User: The site on the transcriptional regulator MraZ mixes oily and aromatic side chains with arginines and polar amides. How can a 92-residue minibinder cover the greasy parts while satisfying the charged and polar ones?

The target sequence is MFRGSHEHTLDPKGRMSIPAKFREVLSSKGDDRIVITNFVIDSTRCLDVYPLDEWLRFEEEIRKRPKFERRMVLFQNYYLGGAHECSLDPHGRILIPPMLRQYANLKKDVVVVSALDKFRVWDSEAWKKVFTEAEEKLMQEPDFLGDLGL

The starting binder is GISRRLRRRALRVAEQIAEQLGLSEEQRERLLDFAEWMLEELEDRGFGLGEDIDEEDEELVIAFLDWMLFMAAHEYPDDPEAQRREFRRMMQ

In silico complex, binder last:
């Protein structure tokens, strides 16, 4: 299970070092294969990265969903259609494909954010925008925290 | 009919992608045409894109269109038939 957020960089070829705690999780699974796919939150693009075993569990759960739900079909086509499998290199880095890097507008500075059984990679400026907008929404909707029982 | 808000958002997404990727005016126009075509295709397939579309469905449609438009512009900027073929493949 991945936790926290980590500032990282992409090298000129699009490689990103995996945080040490994330590598510990992959090592504990005995498999360094991962899946990268497209995602979006509040009109801001990012990438989701799964350990392969977590991806396969997710795919299995998706196959159990009723095929007649139109929104589920659309989501599956979006999310599974963008998926790219790769492995860590000997130096503990992943190579993010050029199309996905450009999709998420990833520059040199990125943020790796934990999302339960996966993590997200954001452009650093995009992450600041998403975080600022979430903060402003909470300030403008004080009942939001009350609805969560906090 | 297709929601006016949804159509506007989809076209805005296409415009933003055209700017992001530095598309020519002809490539931009093809991408806008592709966005409109996909909206019509989804509506014809019964995805319920009318003015009563709920917020979560609208966001999902926009996310799907954003990805399709980006991929189309990135991989097939000059080939509208390839763009449509890819949409059909994704919808199978």
């Amino acid at each position: 299970m991945f936790r926290g957020s980590h500032e990282h960089t992409l090298d000129p070829k699009g490689r990103m070092s995996i945080p040490a705690k994330f590598r510990e999780v992959l090592s504990s699974k005995g498999d360094d294969r991962i899946v990268i796919t497209n995602f979006v939150i509040d009109s801001t693009r990012c990438l989701d990265v799964y350990p392969l075993d977590e991806w396969l569990r997710f795919e299995e759960e998706i196959r159990k969903r009723p095929k007649f739900e139109r929104r589920m079909v659309l989501f599956q086509n979006y999310y599974l259609g963008g998926a790219h499998e790769c492995s860590l290199d000997p130096h503990g880095r992943i190579l993010i494909p050029p199309m996905l890097r450009q999709y998420a507008n990833l520059k040199k500075d990125v943020v790796v954010v934990s999302a339960l059984d996966k993590f997200r990679v954001w452009d650093s400026e995009a992450w600041k925008k998403v975080f600022t907008e979430a903060e402003e929404k909470l300030m403008q909707e004080p009942d939001f925290l009350g609805d969560l029982g906090l | 009919g297709i929601s006016r808000r949804l159509r506007r958002r989809a076209l805005r997404v296409a415009e933003q992608i055209a700017e992001q990727l530095g598309l020519s005016e002809e490539q931009r126009e093809r991408l806008l045409d592709f966005a409109e075509w996909m909206l019509e295709e989804l509506e014809d397939r019964g995805f319920g894109l009318g003015e009563d579309i709920d917020e979560e469905d609208e966001e999902l449609v926009i996310a799907f269109l954003d990805w399709m438009l980006f991929m189309a512009a990135h991989e097939y900027p000059d080939d509208p038939e390839a763009q449509r073929r890819e949409f059909r493949r994704m919808m199978q």

Reply: Each replacement tests that balance against the working design, the best so far. All structures and binding effects here are computed predictions, not experimental findings.

User: The first trial is V61T. The binder's Val61, in helix 3, rests against target Leu74. What happens?

Reply: Predicted binding is essentially unchanged. Threonine only grazes Leu74, so this contact seems to matter little. Valine stays.

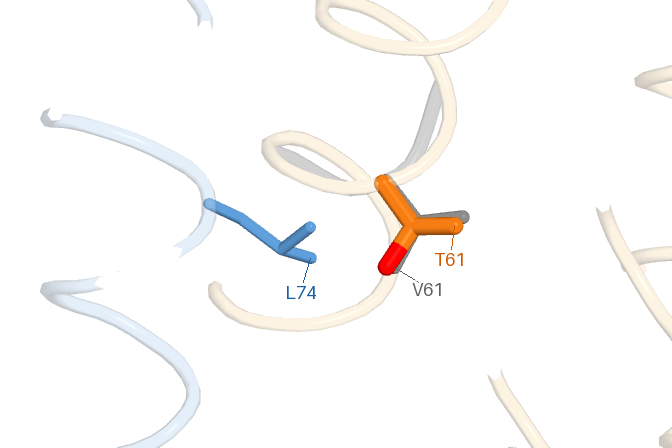
V61T beside target Leu74, with the old side chain gray, the new one orange and the target blue. Only one of the repeated predictions is pictured each time, with dashes for its possible hydrogen bonds; a bond that most other predictions lack is treated as absent in the text.

User: What about F34Y, in helix 2, where the binder's Phe34 has no lasting target contact?

Reply: It leaves predicted binding about the same. Tyrosine makes no steady contact either, and is not kept.

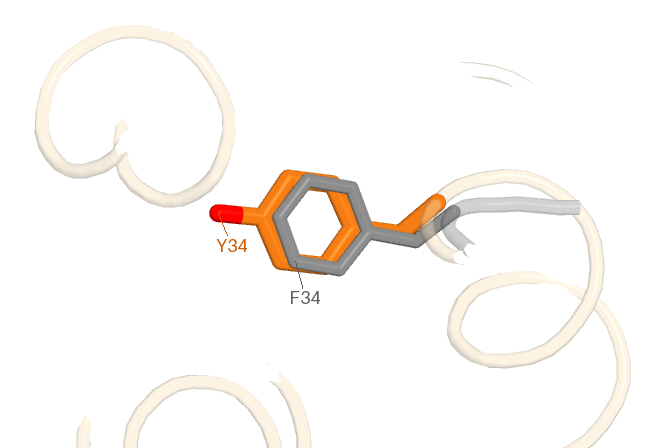
F34Y, with no target residue near enough to draw.

User: And F70Y? Binder Phe70, in helix 3, lies against target Met99, Gln102 and Tyr103.

Reply: Predicted binding is sharply reduced, and the binder cannot be placed reliably. Perhaps this spot has no room for a larger ring or added polarity. Phenylalanine remains.

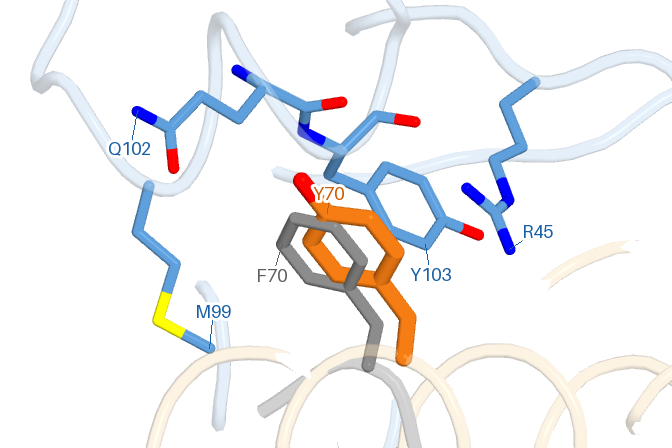
F70Y with target Arg45, Met99, Gln102 and Tyr103.

User: Next is M90Q, in helix 4. Binder Met90 touches target Asn77 and Gly81, and its backbone hydrogen-bonds to Asn77.

Reply: Predicted binding is reduced, so methionine stays. Glutamine preserves the backbone bond but loses the packing, probably because it offers less nonpolar surface.

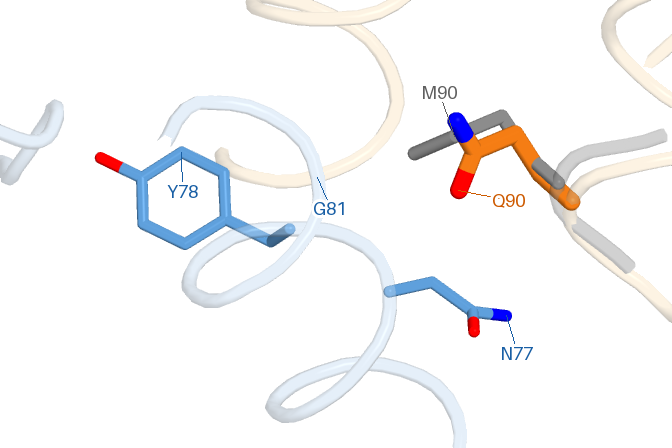
M90Q with target Asn77, Tyr78 and Gly81.

User: How do L21Q, H74Y and E75Y fare together? Binder Leu21, in helix 1, touches target Gln102. In helix 3, His74 and Glu75 touch target Met99, and His74 hydrogen-bonds to Gln102.

Reply: They improve predicted binding and enter the working design. Both tyrosines lie against Met99, and Tyr74 also meets Gln102, which Gln21 only brushes. The backbone of binder Arg45 gains a hydrogen bond to target Arg70, while binder Gln20 loses its bond to Gln102's backbone and binder Met71 leaves Met99. Aromatic rings plausibly suit the methionine, but no single replacement can be credited.

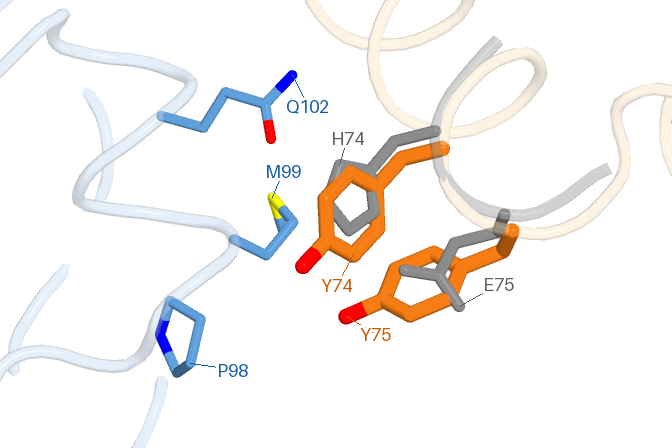
H74Y and E75Y with target Pro98, Met99 and Gln102.

User: Now R45D, F47Q and F70W. Binder Arg45, in helix 2, makes that backbone bond; loop residue Phe47 touches target Arg70 and Leu74; Phe70 sits as before.

Reply: Predicted binding is greatly reduced, with no dependable arrangement of the complex, and the set is dropped. Tryptophan may crowd position 70, as tyrosine may, but the other replacements could also be responsible.

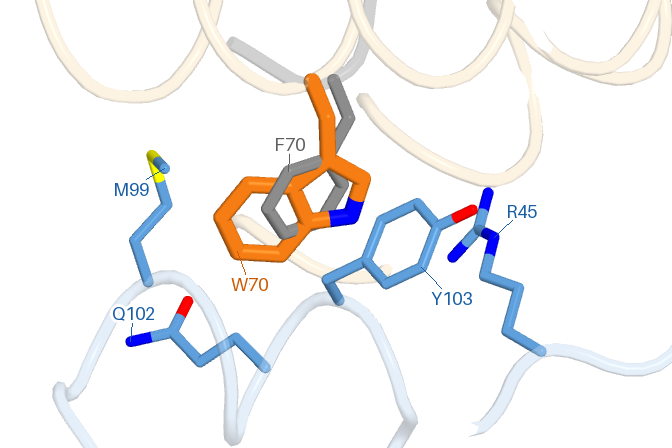
F70W with target Arg45, Met99, Gln102 and Tyr103.

User: What if F47Q comes with L60F and Y74V? Besides Phe47's contacts, binder Leu60, in helix 3, touches target Phe75, and Tyr74 covers Met99 and Gln102.

Reply: This trial also reduces predicted binding steeply and is discarded. No trustworthy binding position emerges. Losing aromatic cover or adding bulk at position 60 could each contribute.

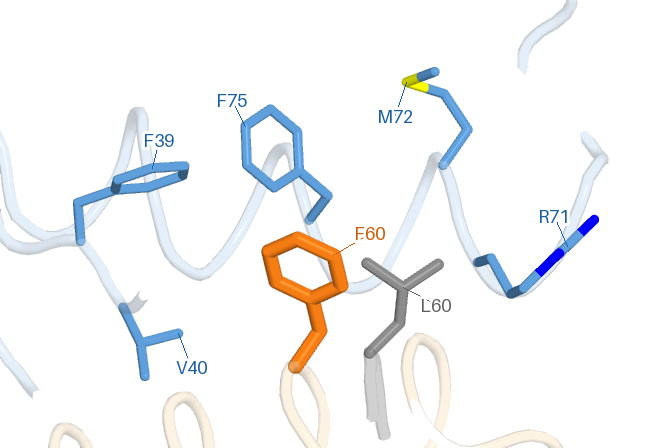
L60F with target Phe39, Val40, Arg71, Met72 and Phe75.

User: Does R9L matter? The binder's Arg9, in helix 1, just brushes target Ser43.

Reply: Predicted binding is virtually unchanged. Leucine finds no steady partner, suggesting a peripheral position, and arginine is retained.

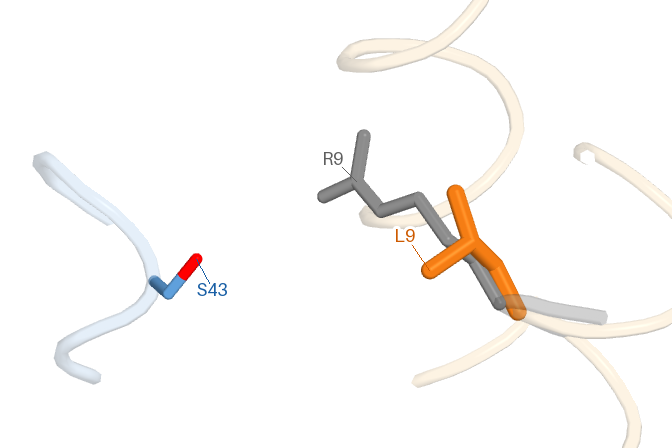
R9L near target Ser43.

User: What about A63I? Binder Ala63, in helix 3, scarcely reaches target Val40 and Tyr78 in the working design.

Reply: Predicted binding is improved, and Ile63 is carried forward. It packs against both residues, so its branched hydrocarbon probably fills a hydrophobic gap that a methyl group leaves open.

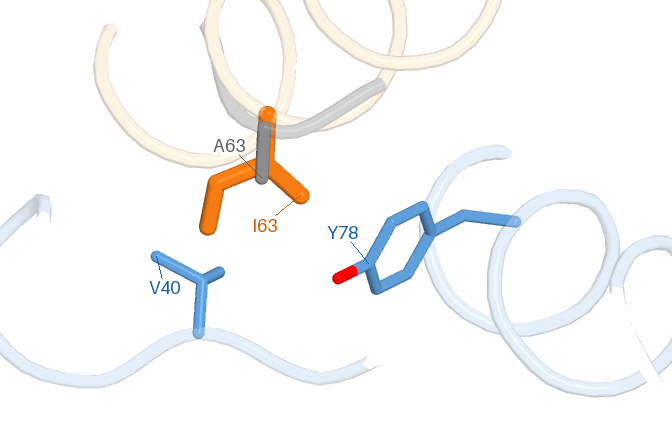
A63I with target Val40 and Tyr78.

User: Then come D57W and D66G, both in helix 3. Binder Asp57 leans on target Arg71 and forms a salt bridge with it; Asp66 pairs with target Arg45.

Reply: Predicted binding is heavily reduced, so both aspartates stay. Tryptophan spreads over target Arg70, Arg71 and Leu74, and binder Asp54 picks up a bridge to Arg71, but glycine holds no contact. Those gains apparently cannot offset the lost bridges, and glycine may also loosen the helix.

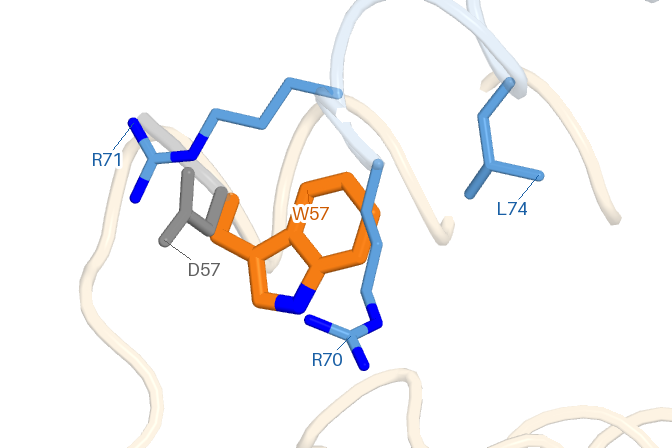
D57W with target Arg70, Arg71 and Leu74.

User: And M71K with M90R? Binder Met71, in helix 3, now has no stable target contact; Met90 touches Gly81 and bonds to Asn77 through its backbone.

Reply: With this pair, predicted binding is improved, and both join the working design. Lys71 has no steady partner, while Arg90 keeps methionine's contacts, perhaps because its chain reaches farther than glutamine's. Binder Trp67 trades packing on target Asn38, Gly82 and Met99 for a hydrogen bond to Asn38 and packing on Asn77 and Gly81. That shift may explain the gain, though which replacement causes it is unclear.

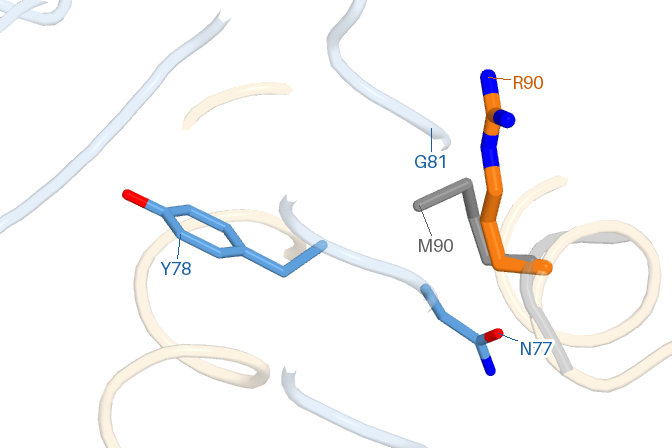
M90R with target Asn77, Tyr78 and Gly81.

User: What does I63A do in this setting, with Ile63 against target Val40 and Tyr78?

Reply: It greatly reduces predicted binding. Alanine touches Tyr78 but loses Val40, and binder Asp57 stops packing on target Arg71. Small contact gains elsewhere do not compensate, which supports the gap-filling explanation. Isoleucine stays.

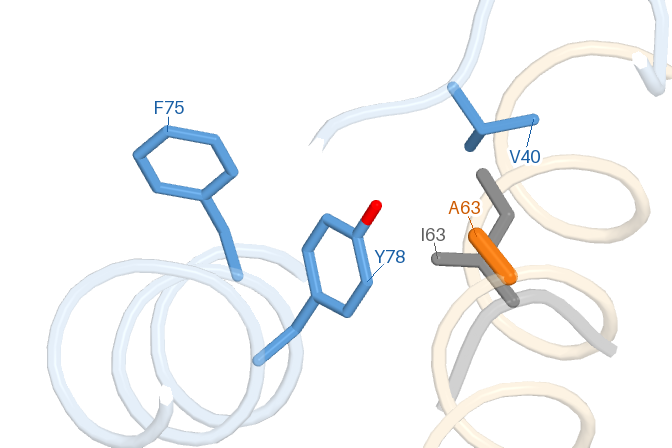
I63A with target Val40, Phe75 and Tyr78.

User: Consider D66R with W67H. Binder Asp66 pairs with target Arg45, and its helix neighbor Trp67 bonds to Asn38 and lies against Asn77, Tyr78 and Gly81.

Reply: Predicted binding is severely reduced, the binder's placement becomes uncertain, and neither is kept. Arginine would face a like charge and histidine would cover less surface; either could be to blame.

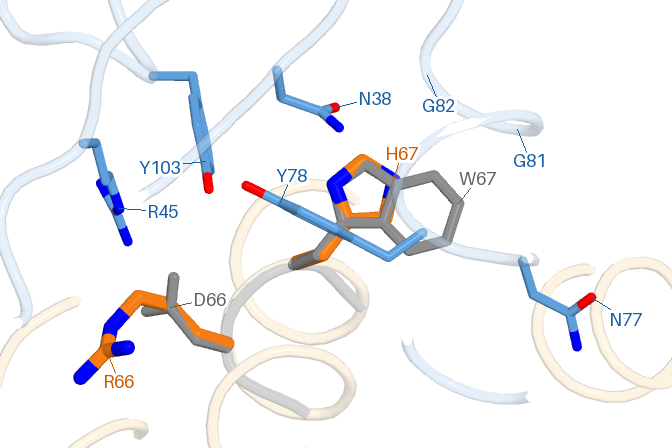
W67H and D66R, laid onto the earlier design's pose, with target Asn38, Arg45, Tyr78 and neighbors.

User: And D66S alone, at that same bridge to target Arg45?

Reply: Predicted binding is reduced, and aspartate is retained. Serine hardly reaches Arg45, although binder Lys71 gains contact with target Met99. This single replacement suggests that the negative charge itself matters.

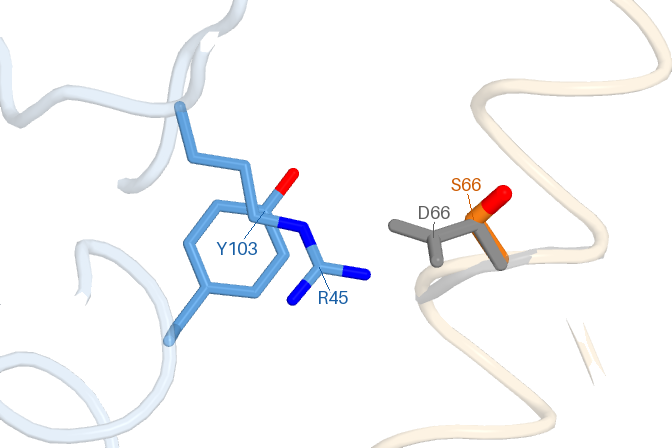
D66S with target Arg45 and Tyr103.

User: What about I63Y, again replacing the isoleucine against target Val40 and Tyr78?

Reply: A large reduction in predicted binding follows, so isoleucine remains. Tyrosine touches both residues plus target Phe75, and binder Asp66 gains a hydrogen bond to target Tyr103, but binder Gly46 loses its backbone bond to target Arg70. The ring may be too bulky, shifting the binder.

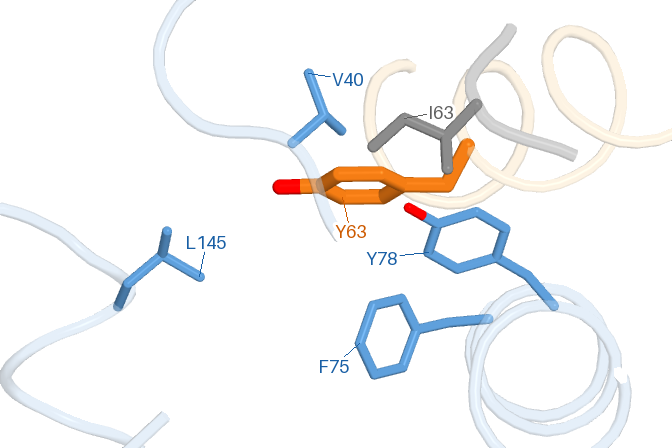
I63Y with target Val40, Phe75, Tyr78 and Leu145.

User: How about R45S, F47M and D66S? Binder Arg45 bonds through its backbone to target Arg70; Phe47 covers target Arg70, Arg71 and Leu74; Asp66 bridges to target Arg45.

Reply: Together they reduce predicted binding and are set aside. Ser45 only skims Arg70, and Ser66 has no steady contact. Met47 keeps the packing and adds a backbone bond to Arg71, while binder Gln21 bonds to Gln102 and Lys71 meets Met99. Since D66S is unfavorable alone, the other two are hard to judge.

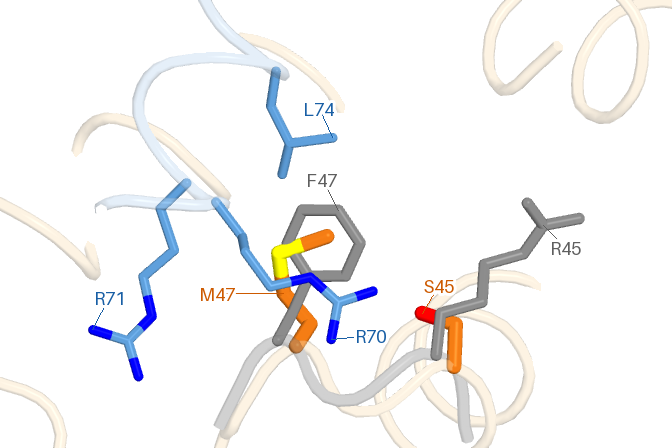
F47M and R45S with target Arg70, Arg71 and Leu74.

User: And F47R with F64Y? Binder Phe47 covers that same patch, and Phe64, in helix 3, touches target Leu74.

Reply: Predicted binding is reduced, leaving the working design as it is. Tyr64 reaches target Leu74, Asn77 and Tyr78, but Arg47 holds no contact. The loop's hydrogen bonding to target Arg70 moves from binder Gly46 to Glu51 and Asp52. A positive charge probably sits poorly beside the target's arginines, though neither replacement is tested alone.

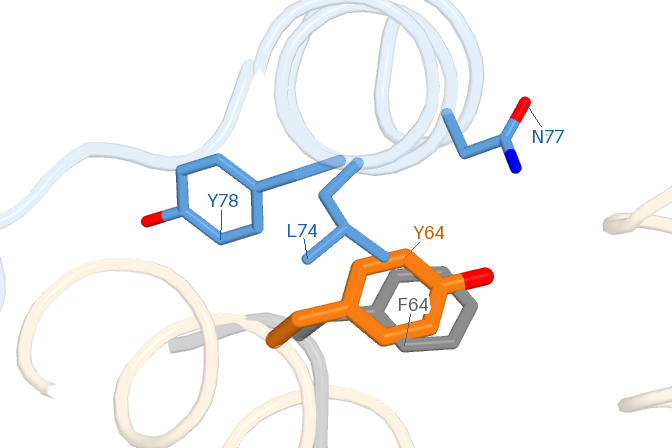
F64Y with target Leu74, Asn77 and Tyr78.

User: Which design is best overall?

Reply: The one carrying L21Q, A63I, M71K, H74Y, E75Y and M90R. Its predicted binding is greatly improved over the start, and its interface is modelled with confidence.

Its sequence is GISRRLRRRALRVAEQIAEQQGLSEEQRERLLDFAEWMLEELEDRGFGLGEDIDEEDEELVIIFLDWMLFKAAYYYPDDPEAQRREFRRRMQ

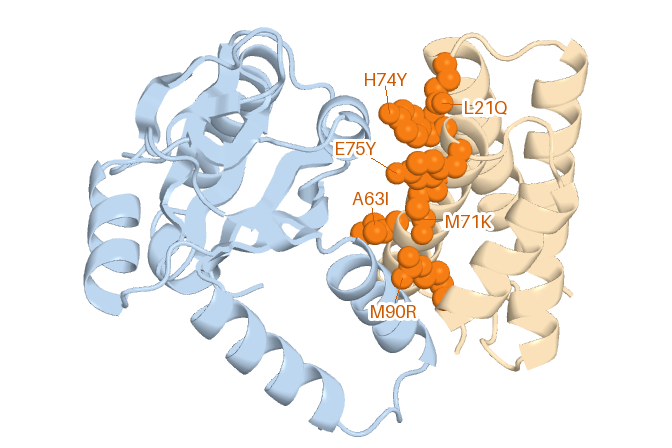
The final complex, with the target pale blue, the binder pale orange and side chains that differ from the start as orange spheres.

User: So what does this target want from a binder?

Reply: The predictions favor a closely fitted hydrophobic face on helix 3, supported by acidic side chains. Single replacements give the clearest support to binder Ile63 against target Val40 and Tyr78, Phe70 against Met99, Gln102 and Tyr103, and Asp66 opposite target Arg45.

Combined replacements point, less certainly, to an acid at binder position 57 for target Arg71, tryptophan at 67 near Asn38 and Tyr78, and tyrosines at 74 and 75 over Met99. They also suggest a nonpolar side chain at 47 against target Arg70, Arg71 and Leu74, and a long one at 90 reaching Gly81. Binder Leu60 and Phe64 complete the modelled face.

The predictions argue against alanine or tyrosine at 63, larger rings at 70, glutamine at 90, losing the acid at 66 and, tentatively, polar side chains at 47. Extra contacts alone do not ensure better predicted binding; size and charge have to fit.